Client: My target is a TNase-like domain-containing protein from Alphaproteobacteria, possibly just one domain of it, and my binder is a nanobody.

Target: MRLFGIDAPEMDHPYGKQAKWAMVKLCKGHLITAEIVDEDAHGRTVARCLLPDGRDLSAELVKQGLALDWPKYSGGKYRGLETEGVRKKLWRAAVRQQGRAELWDKYPTAQQRRDNS

Starting nanobody: EVQLVESGGGLVQAGGSLRLSCAASGSDRPIKISRWYRQAPGKQRELVASIFSSGYIDYVDSVKGRFTISRDNAENTLYLQMNSLKPEDTAVYYCWDLYRGDDDEDYWGQGTQVTVSS

This is the structural model for those sequences.
């Protein structure tokens, strides 16, 4: 299942683990309501997920600087919640939205450099 | 090849209603998402409403309860019913479709003017 309308770092990219742990922390001890919105190209369910108090999990990750709004899918719903400088911080997600994920190969992570040497 | 043509805009007094239409042509691909956006003079284009092929619908808070988005798949036409119009709804309204593909591809209409007088 994927969260509606946002672009979070891959688990093996910078901030990926922090984004995952932020989700775990937000959800701990709560019953989450999932509104089914769509199915992605890989058959995964896309959902808008709400905490019991009505907070939107996608919005909370964006507020924490751990995801970007993805306007193609959100309609811009979360853009105003983005933290200052987050598009540079999460540049891999930003370039993915531009159709330029090939740029990931030019700037490998420290782990990828170690694996390639 | 995809063309989106809006119609139904015009001048209306505050409290009035308008129905916008957007006719889509030029593709056999399924539409994944349809939206209405609007842009007031000197402002950035903003989302108004979305309708997904799943049937999920979302609105920006400022239009909830006043605007209704719908789609007639047989006529390949998107609608926006706008009730209880306010002067702040004055804008050019654009329809937008996202077509399913290897990389989902979006298209914009040319816009239709809505002017709400006080």
């Amino acid at each position: 299942m994927r969260l509606f309308g946002i672009d979070a770092p891959e688990m093996d990219h910078p901030y990926g683990k922090q984004a995952k742990w932020a989700m775990v922390k937000l959800c701990k001890g709560h019953l989450i309501t999932a509104e089914i919105v769509d199915e992605d190209a890989h058959g995964r369910t896309v959902a808008r997920c709400l905490l019991p108090d009505g907070r939107d999990l996608s919005a909370e990750l964006v507020k924490q600087g751990l995801a970007l709004d993805w306007p193609k899918y959100s309609g811009g719903k979360y853009r105003g919640l983005e933290t200052e400088g987050v598009r540079k911080k999460l540049w891999r997600a930003a370039v993915r939205q531009q159709g330029r994920a090939e740029l990931w190969d030019k700037y490998p992570t420290a782990q990828q450099r170690r694996d390639n040497s | 090849e995809v063309q989106l043509v809006e119609s139904g805009g015009g001048l209306v007094q505050a409290g009035g209603s308008l129905r916008l239409s957007c006719a889509a042509s030029g593709s056999d691909r399924p539409i994944k998402i349809s939206r209405w956006y609007r842009q007031a003079p000197g402002k950035q284009r903003e989302l108004v409403a979305s309708i997904f092929s799943s049937g999920y619908i979302d609105y920006v808070d400022s239009v909830k309860g006043r605007f209704t988005i719908s789609r007639d798949n047989a006529e390949n036409t998107l609608y926006l019913q706008m009730n209880s119009l306010k002067p702040e709804d004055t804008a050019v309204y654009y329809c937008w479709d996202l077509y399913r593909g290897d990389d989902d591809e979006d298209y914009w209409g040319q816009g239709t003017q809505v002017t709400v007088s006080s």

How does it sit?

Consultant: The structures and changes in binding discussed here are all computed, not measured. Numbering runs sequentially along each chain, not by an antibody scheme.

The nanobody spans a strand and a helix of the target. On the strand side, its Lys32 forms a salt bridge with the target's Asp38, Ser54 hydrogen-bonds to the Val37 backbone, and Phe52 and Tyr56 rest on Val37, with Phe52 also reaching Phe4. On the helix side, its Ile33, Arg35, Leu98 and Asp104 gather around the target's Lys72 and Tyr73, while Leu47 meets Gly75 and Asp58 pairs with Lys77. This design is our first reference, the one each trial builds on and is compared with until something beats it.

Client: What does the swap I33A in CDR1 do?

Consultant: Predicted affinity is about the same. Ile33 lies against the target's Tyr73, whereas alanine only grazes Asp38. Meanwhile the binder's Ser53 gains a hydrogen bond to Asp38, and Ser54 adds bonds to the Ile36 and Val37 backbone, which may offset the lost packing. The reference stays.

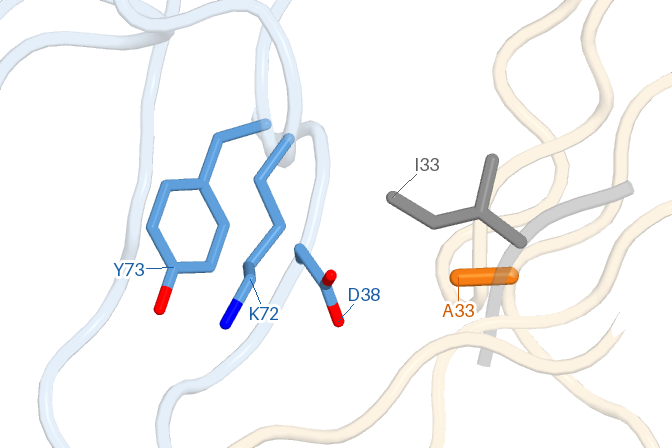
I33A beside the target's Asp38, Lys72 and Tyr73, with the old side chain gray, the new one orange and target residues blue. Here and below, any dashes link polar atoms that lie close in one sampled model; some don't hold up in repeat predictions, and the text doesn't count them.

Client: And D28S, in the same loop?

Consultant: Binding is predicted to be essentially unchanged. Neither aspartate nor serine keeps a steady contact with the target, so this charge seems to matter little. The swap is not kept.

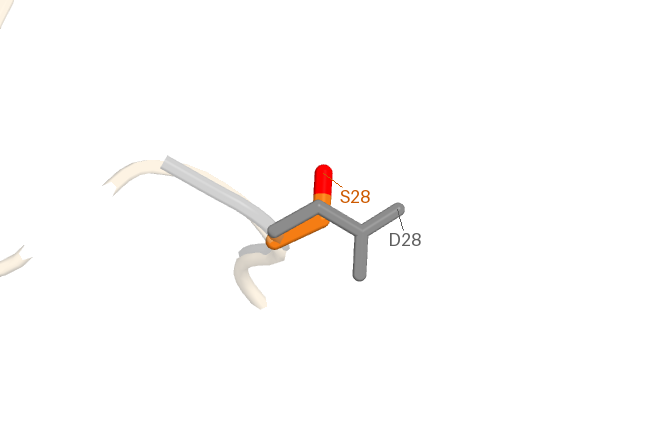
D28S, with no target residue near enough to draw.

Client: How about I33T?

Consultant: It is predicted to boost binding. Threonine gives up isoleucine's contact with the target's Tyr73 and hydrogen-bonds to Asp38, and Ser53 and Ser54 gain the same bonds as with alanine. Since alanine only breaks even, the hydroxyl donating to that carboxylate is the likely advantage. I33T joins the reference.

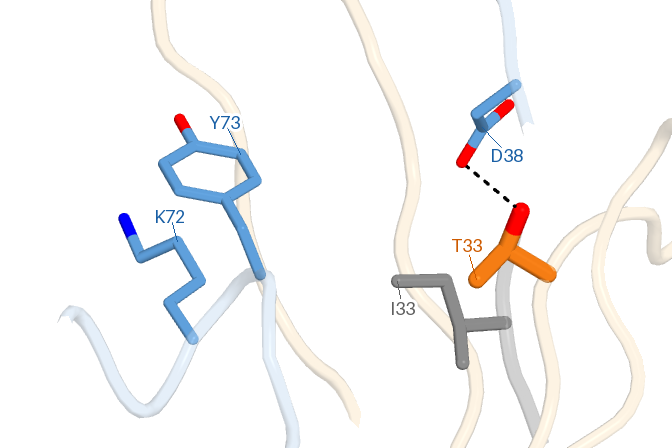
I33T with the target's Asp38, Lys72 and Tyr73.

Client: What happens with L98F in CDR3?

Consultant: That is a large predicted loss. Leu98 nestles against the target's Lys72 and Tyr73, but phenylalanine keeps only Lys72. The binder's Thr33 and Ser53 also let go of Asp38, and Ser54 of the Ile36 backbone. The rigid ring probably fits badly enough to shift the neighboring loops, so leucine stays.

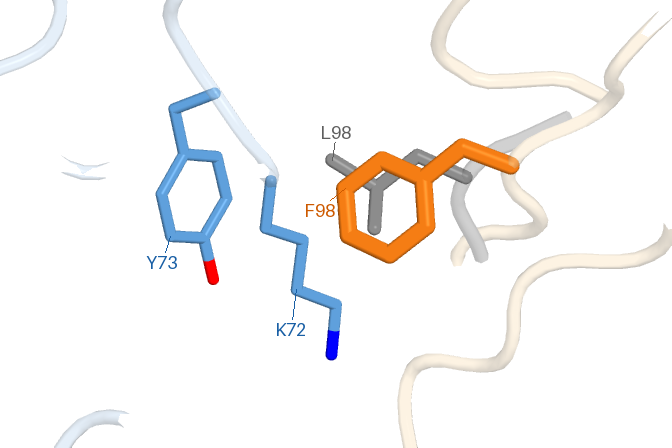
L98F with the target's Lys72 and Tyr73.

Client: What about P30S in CDR1?

Consultant: The nanobody is predicted to bind worse. Neither residue has a lasting target contact, yet the same Thr33, Ser53 and Ser54 bonds disappear. New salt bridges, from the binder's Lys32 to Asp38 and its Asp103 to Lys72, do not make up for them. Proline restricts the backbone and may hold CDR1 in a useful shape, so it remains.

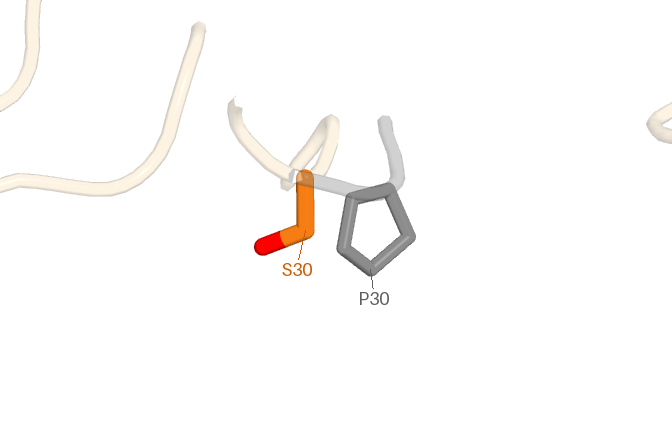
P30S, with no target residue within drawing range.

Client: And G101T in CDR3?

Consultant: There is no appreciable predicted change. Glycine and threonine both just brush the target's Ala41, so the added side chain finds little to do. The reference keeps glycine.

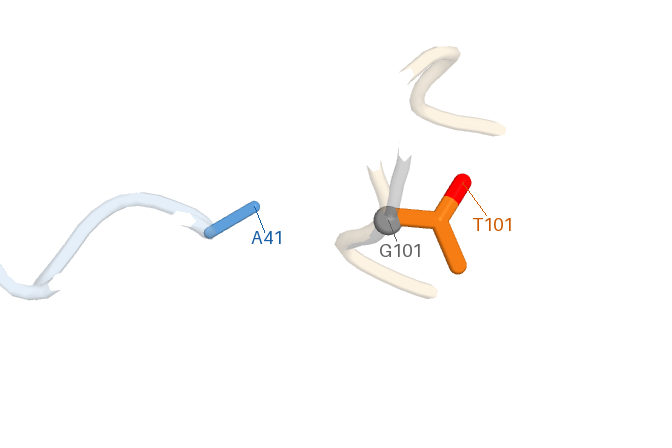
G101T near the target's Ala41.

Client: How does D104Y, also in CDR3, fare?

Consultant: Predicted affinity is much lower. Asp104 hydrogen-bonds to the target's Tyr73 and lies against it. Tyrosine keeps the backbone bond to Lys72 but leaves Tyr73, reaching Asp40 and Ala41 instead. The binder's Leu98 also loses Tyr73, and its Arg100 loses both Tyr73 and Asp40. A small hydrogen-bond acceptor seems to hold this cluster together where a bulky ring disrupts it. Aspartate stays.

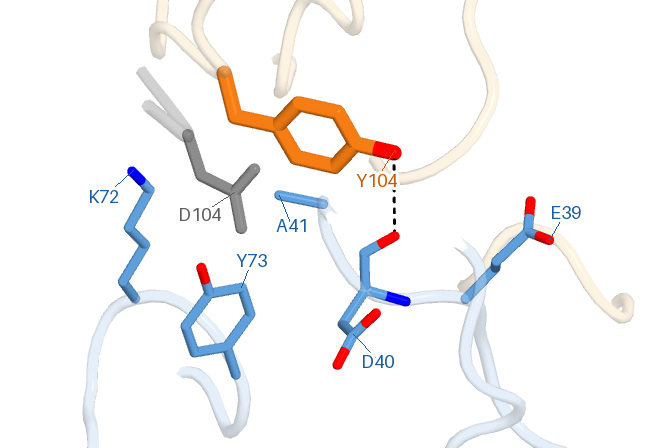
D104Y with the target's Glu39, Asp40, Ala41, Lys72 and Tyr73.

Client: What does F52Y do in CDR2?

Consultant: It is predicted to stabilize the complex. Both rings cover the target's Phe4 and Val37, a hydrophobic patch suited to an aromatic side chain. The binder's Ser54 now also rests on Ile36, while Tyr56 loses a hydrogen bond to Arg48. The new hydroxyl has no evident partner, so the contacts do not fully explain the result. The reference now carries I33T+F52Y.

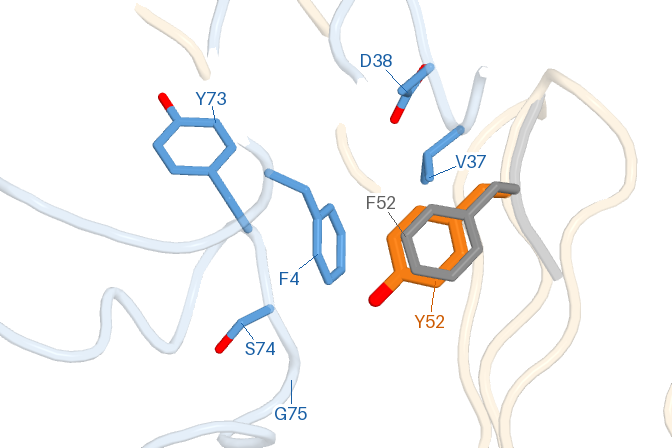
F52Y with the target's Phe4, Val37, Asp38 and Tyr73 to Gly75.

Client: And Y52G at that position?

Consultant: It is predicted to diminish binding sharply. Glycine loses the target's Phe4 and hardly reaches Val37 and Asp38, presumably leaving a gap where the ring sits. The binder's Tyr56 moves from Arg48 to Glu35, and Arg100 leaves Ala41. Tyrosine stays.

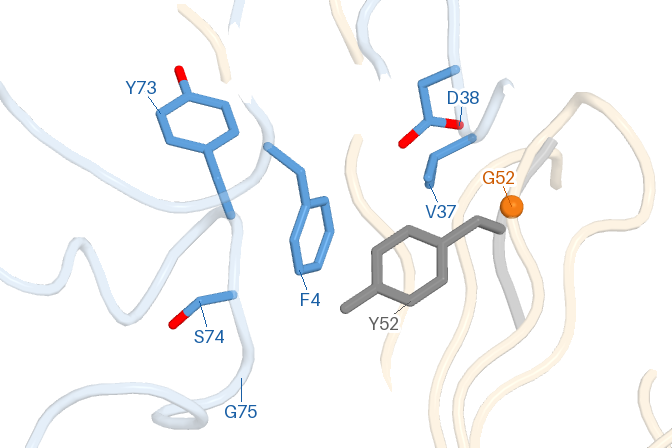
Y52G with the target's Phe4, Val37, Asp38 and Tyr73 to Gly75.

Client: What about D58W, further along CDR2?

Consultant: The complex is predicted to be strongly destabilized. Asp58 forms a salt bridge with the target's Lys77, which the uncharged tryptophan merely skims. The binder's Lys32 picks up Asp38 and Glu39, but Thr33 loses Asp38, Arg35 loses Gly75 and Ser54 no longer rests on Ile36. Lost charge and added bulk could both contribute. The swap is dropped.

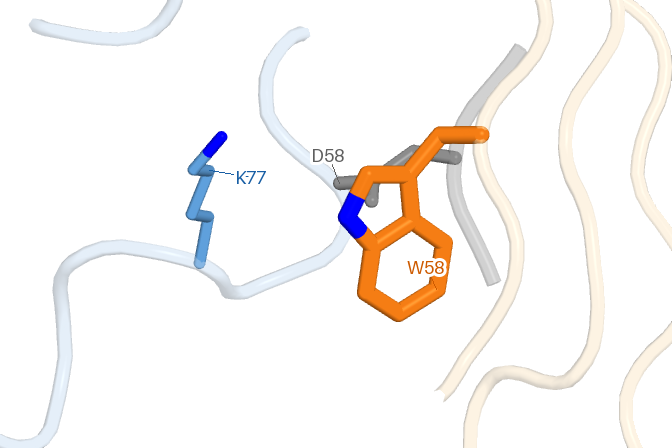
D58W with the target's Lys77.

Client: How does T33P in CDR1 compare?

Consultant: Predicted affinity is lower. Proline cannot donate threonine's hydrogen bond to the target's Asp38 and makes no steady contact. The binder's Arg35 also slips off Gly75, and Arg100 off the Glu39 backbone. The missing hydroxyl is a plausible cause, perhaps along with a constrained backbone. Threonine stays.

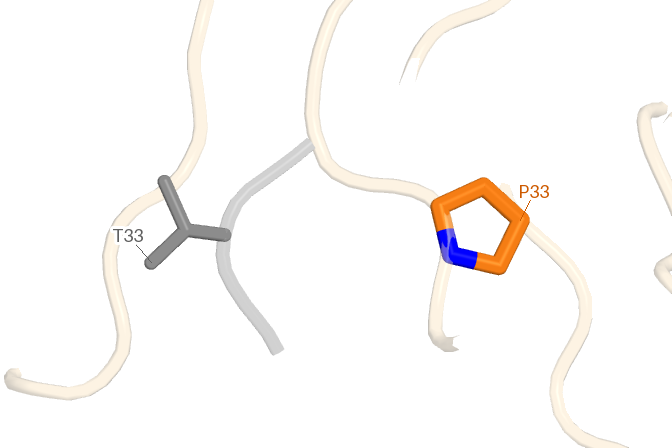
T33P, with the old binder laid onto the new pose and no target residue close enough to draw.

Client: And Y52R in CDR2?

Consultant: This design is predicted to bind far worse. Its placement on the target is too uncertain to describe any new contacts. A flexible, charged side chain may be a poor substitute for a ring over the target's Phe4 and Val37, but that is only an inference. The reference stands.

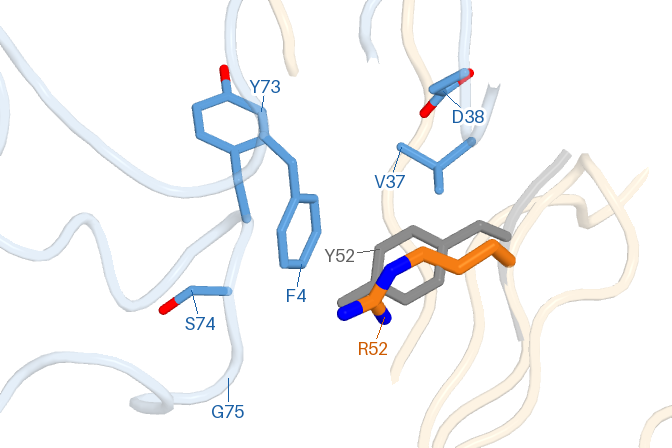
Y52R with the target's Phe4, Val37, Asp38 and Tyr73 to Gly75.

Client: What does G101V do in CDR3?

Consultant: It brings a predicted loss. Valine, like glycine, only grazes the target's Ala41, but the neighboring Arg100 of the binder loses Ala41 and its bond to the Glu39 backbone. That disturbance may be the cost, though the contacts do not show why similarly shaped threonine is tolerated. Glycine remains.

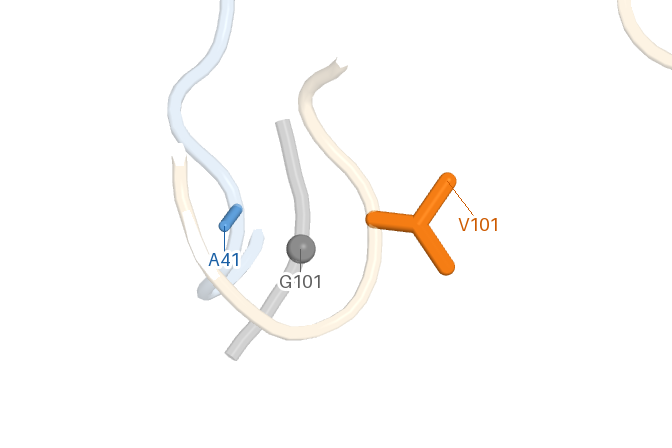
G101V near the target's Ala41.

Client: How about S54T in CDR2?

Consultant: Predicted affinity holds roughly level. Both residues lie against the target's Ile36 and Val37 and hydrogen-bond to their backbone, so the shared hydroxyl appears to do the same job. The binder's Tyr52 gains contact with Asp38 and Tyr56 regains its bond to Arg48, with no clear predicted benefit. The reference keeps serine.

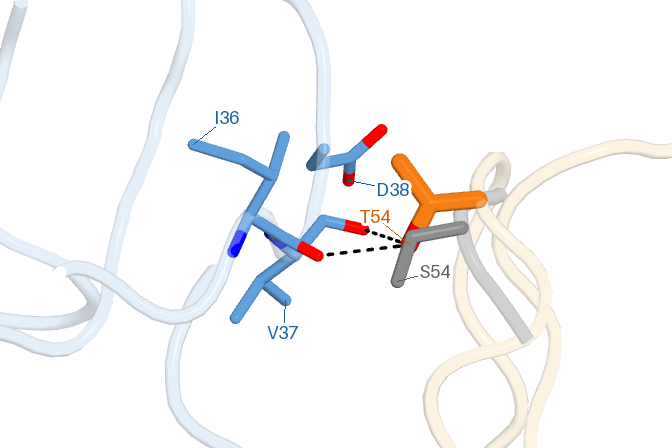
S54T with the target's Ile36, Val37 and Asp38.

Client: And Y52S?

Consultant: The predicted loss is large. Serine touches the target's Val37 and hydrogen-bonds to its backbone, but it does not reach Phe4, and the binder's Arg100 loses Ala41. A small polar side chain apparently cannot replace the ring's broad hydrophobic cover. Tyrosine stays.

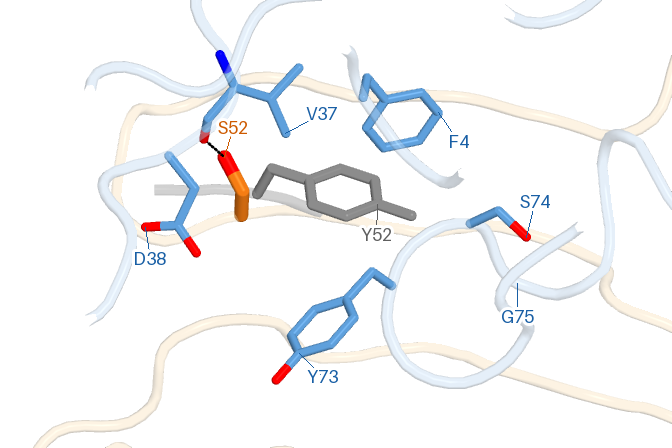
Y52S with the target's Phe4, Val37, Asp38 and Tyr73 to Gly75.

Client: What happens with R100E in CDR3?

Consultant: It is predicted to diminish binding. Arg100 forms a salt bridge with the target's Asp38, bonds to the Glu39 backbone and lies along Asp40, Ala41 and Tyr73. Glutamate holds none of these, probably because this acidic stretch repels it. The binder's Lys32 steps in at Asp38 and Glu39, while Thr33 loses Asp38. Arginine stays.

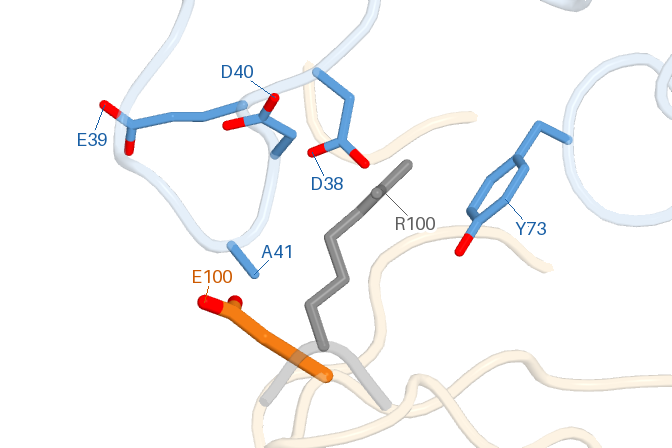
R100E with the target's Asp38, Glu39, Asp40, Ala41 and Tyr73.

Client: Which design is best overall?

Consultant: The one carrying I33T+F52Y. It is predicted to bind far better than the start, and its interface is modelled with confidence.

Final nanobody: EVQLVESGGGLVQAGGSLRLSCAASGSDRPIKTSRWYRQAPGKQRELVASIYSSGYIDYVDSVKGRFTISRDNAENTLYLQMNSLKPEDTAVYYCWDLYRGDDDEDYWGQGTQVTVSS

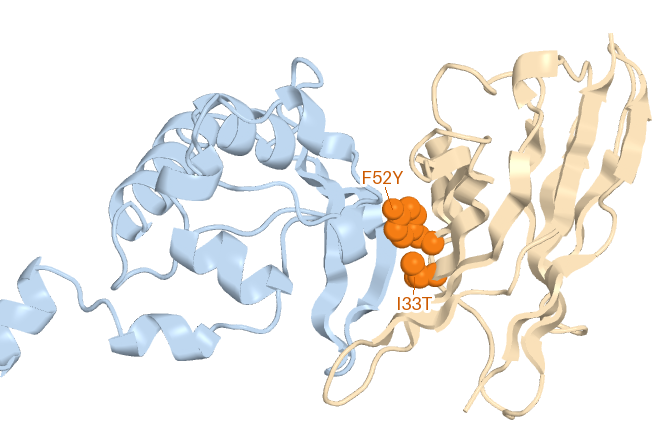
The final complex, with the target pale blue, the binder pale orange and the side chains changed by I33T+F52Y as orange spheres.

Client: So what does this target want from a binder?

Consultant: The predictions favor a binder that meets the target's acidic stretch, Asp38 to Asp40, with hydrogen-bond donors and positive charge, supplied here by Thr33, Ser53 and Arg100. They favor an aromatic ring at binder position 52 over Phe4 and Val37, tyrosine ahead of phenylalanine, and serine or threonine at 54 against the strand's backbone.

On the helix side, they favor the binder's compact Leu98 and Asp104 around Lys72 and Tyr73, and Asp58 opposite Lys77. Its Arg35 also bonds to the backbone of Pro71 to Tyr73, though no trial tests it. Pro30 seems worth keeping for loop shape, while position 28 tolerates serine and 101 tolerates threonine.

The predictions argue against bulky rings at binder positions 58, 98 and 104, small or positively charged residues at 52, proline at 33, valine at 101 and negative charge at 100.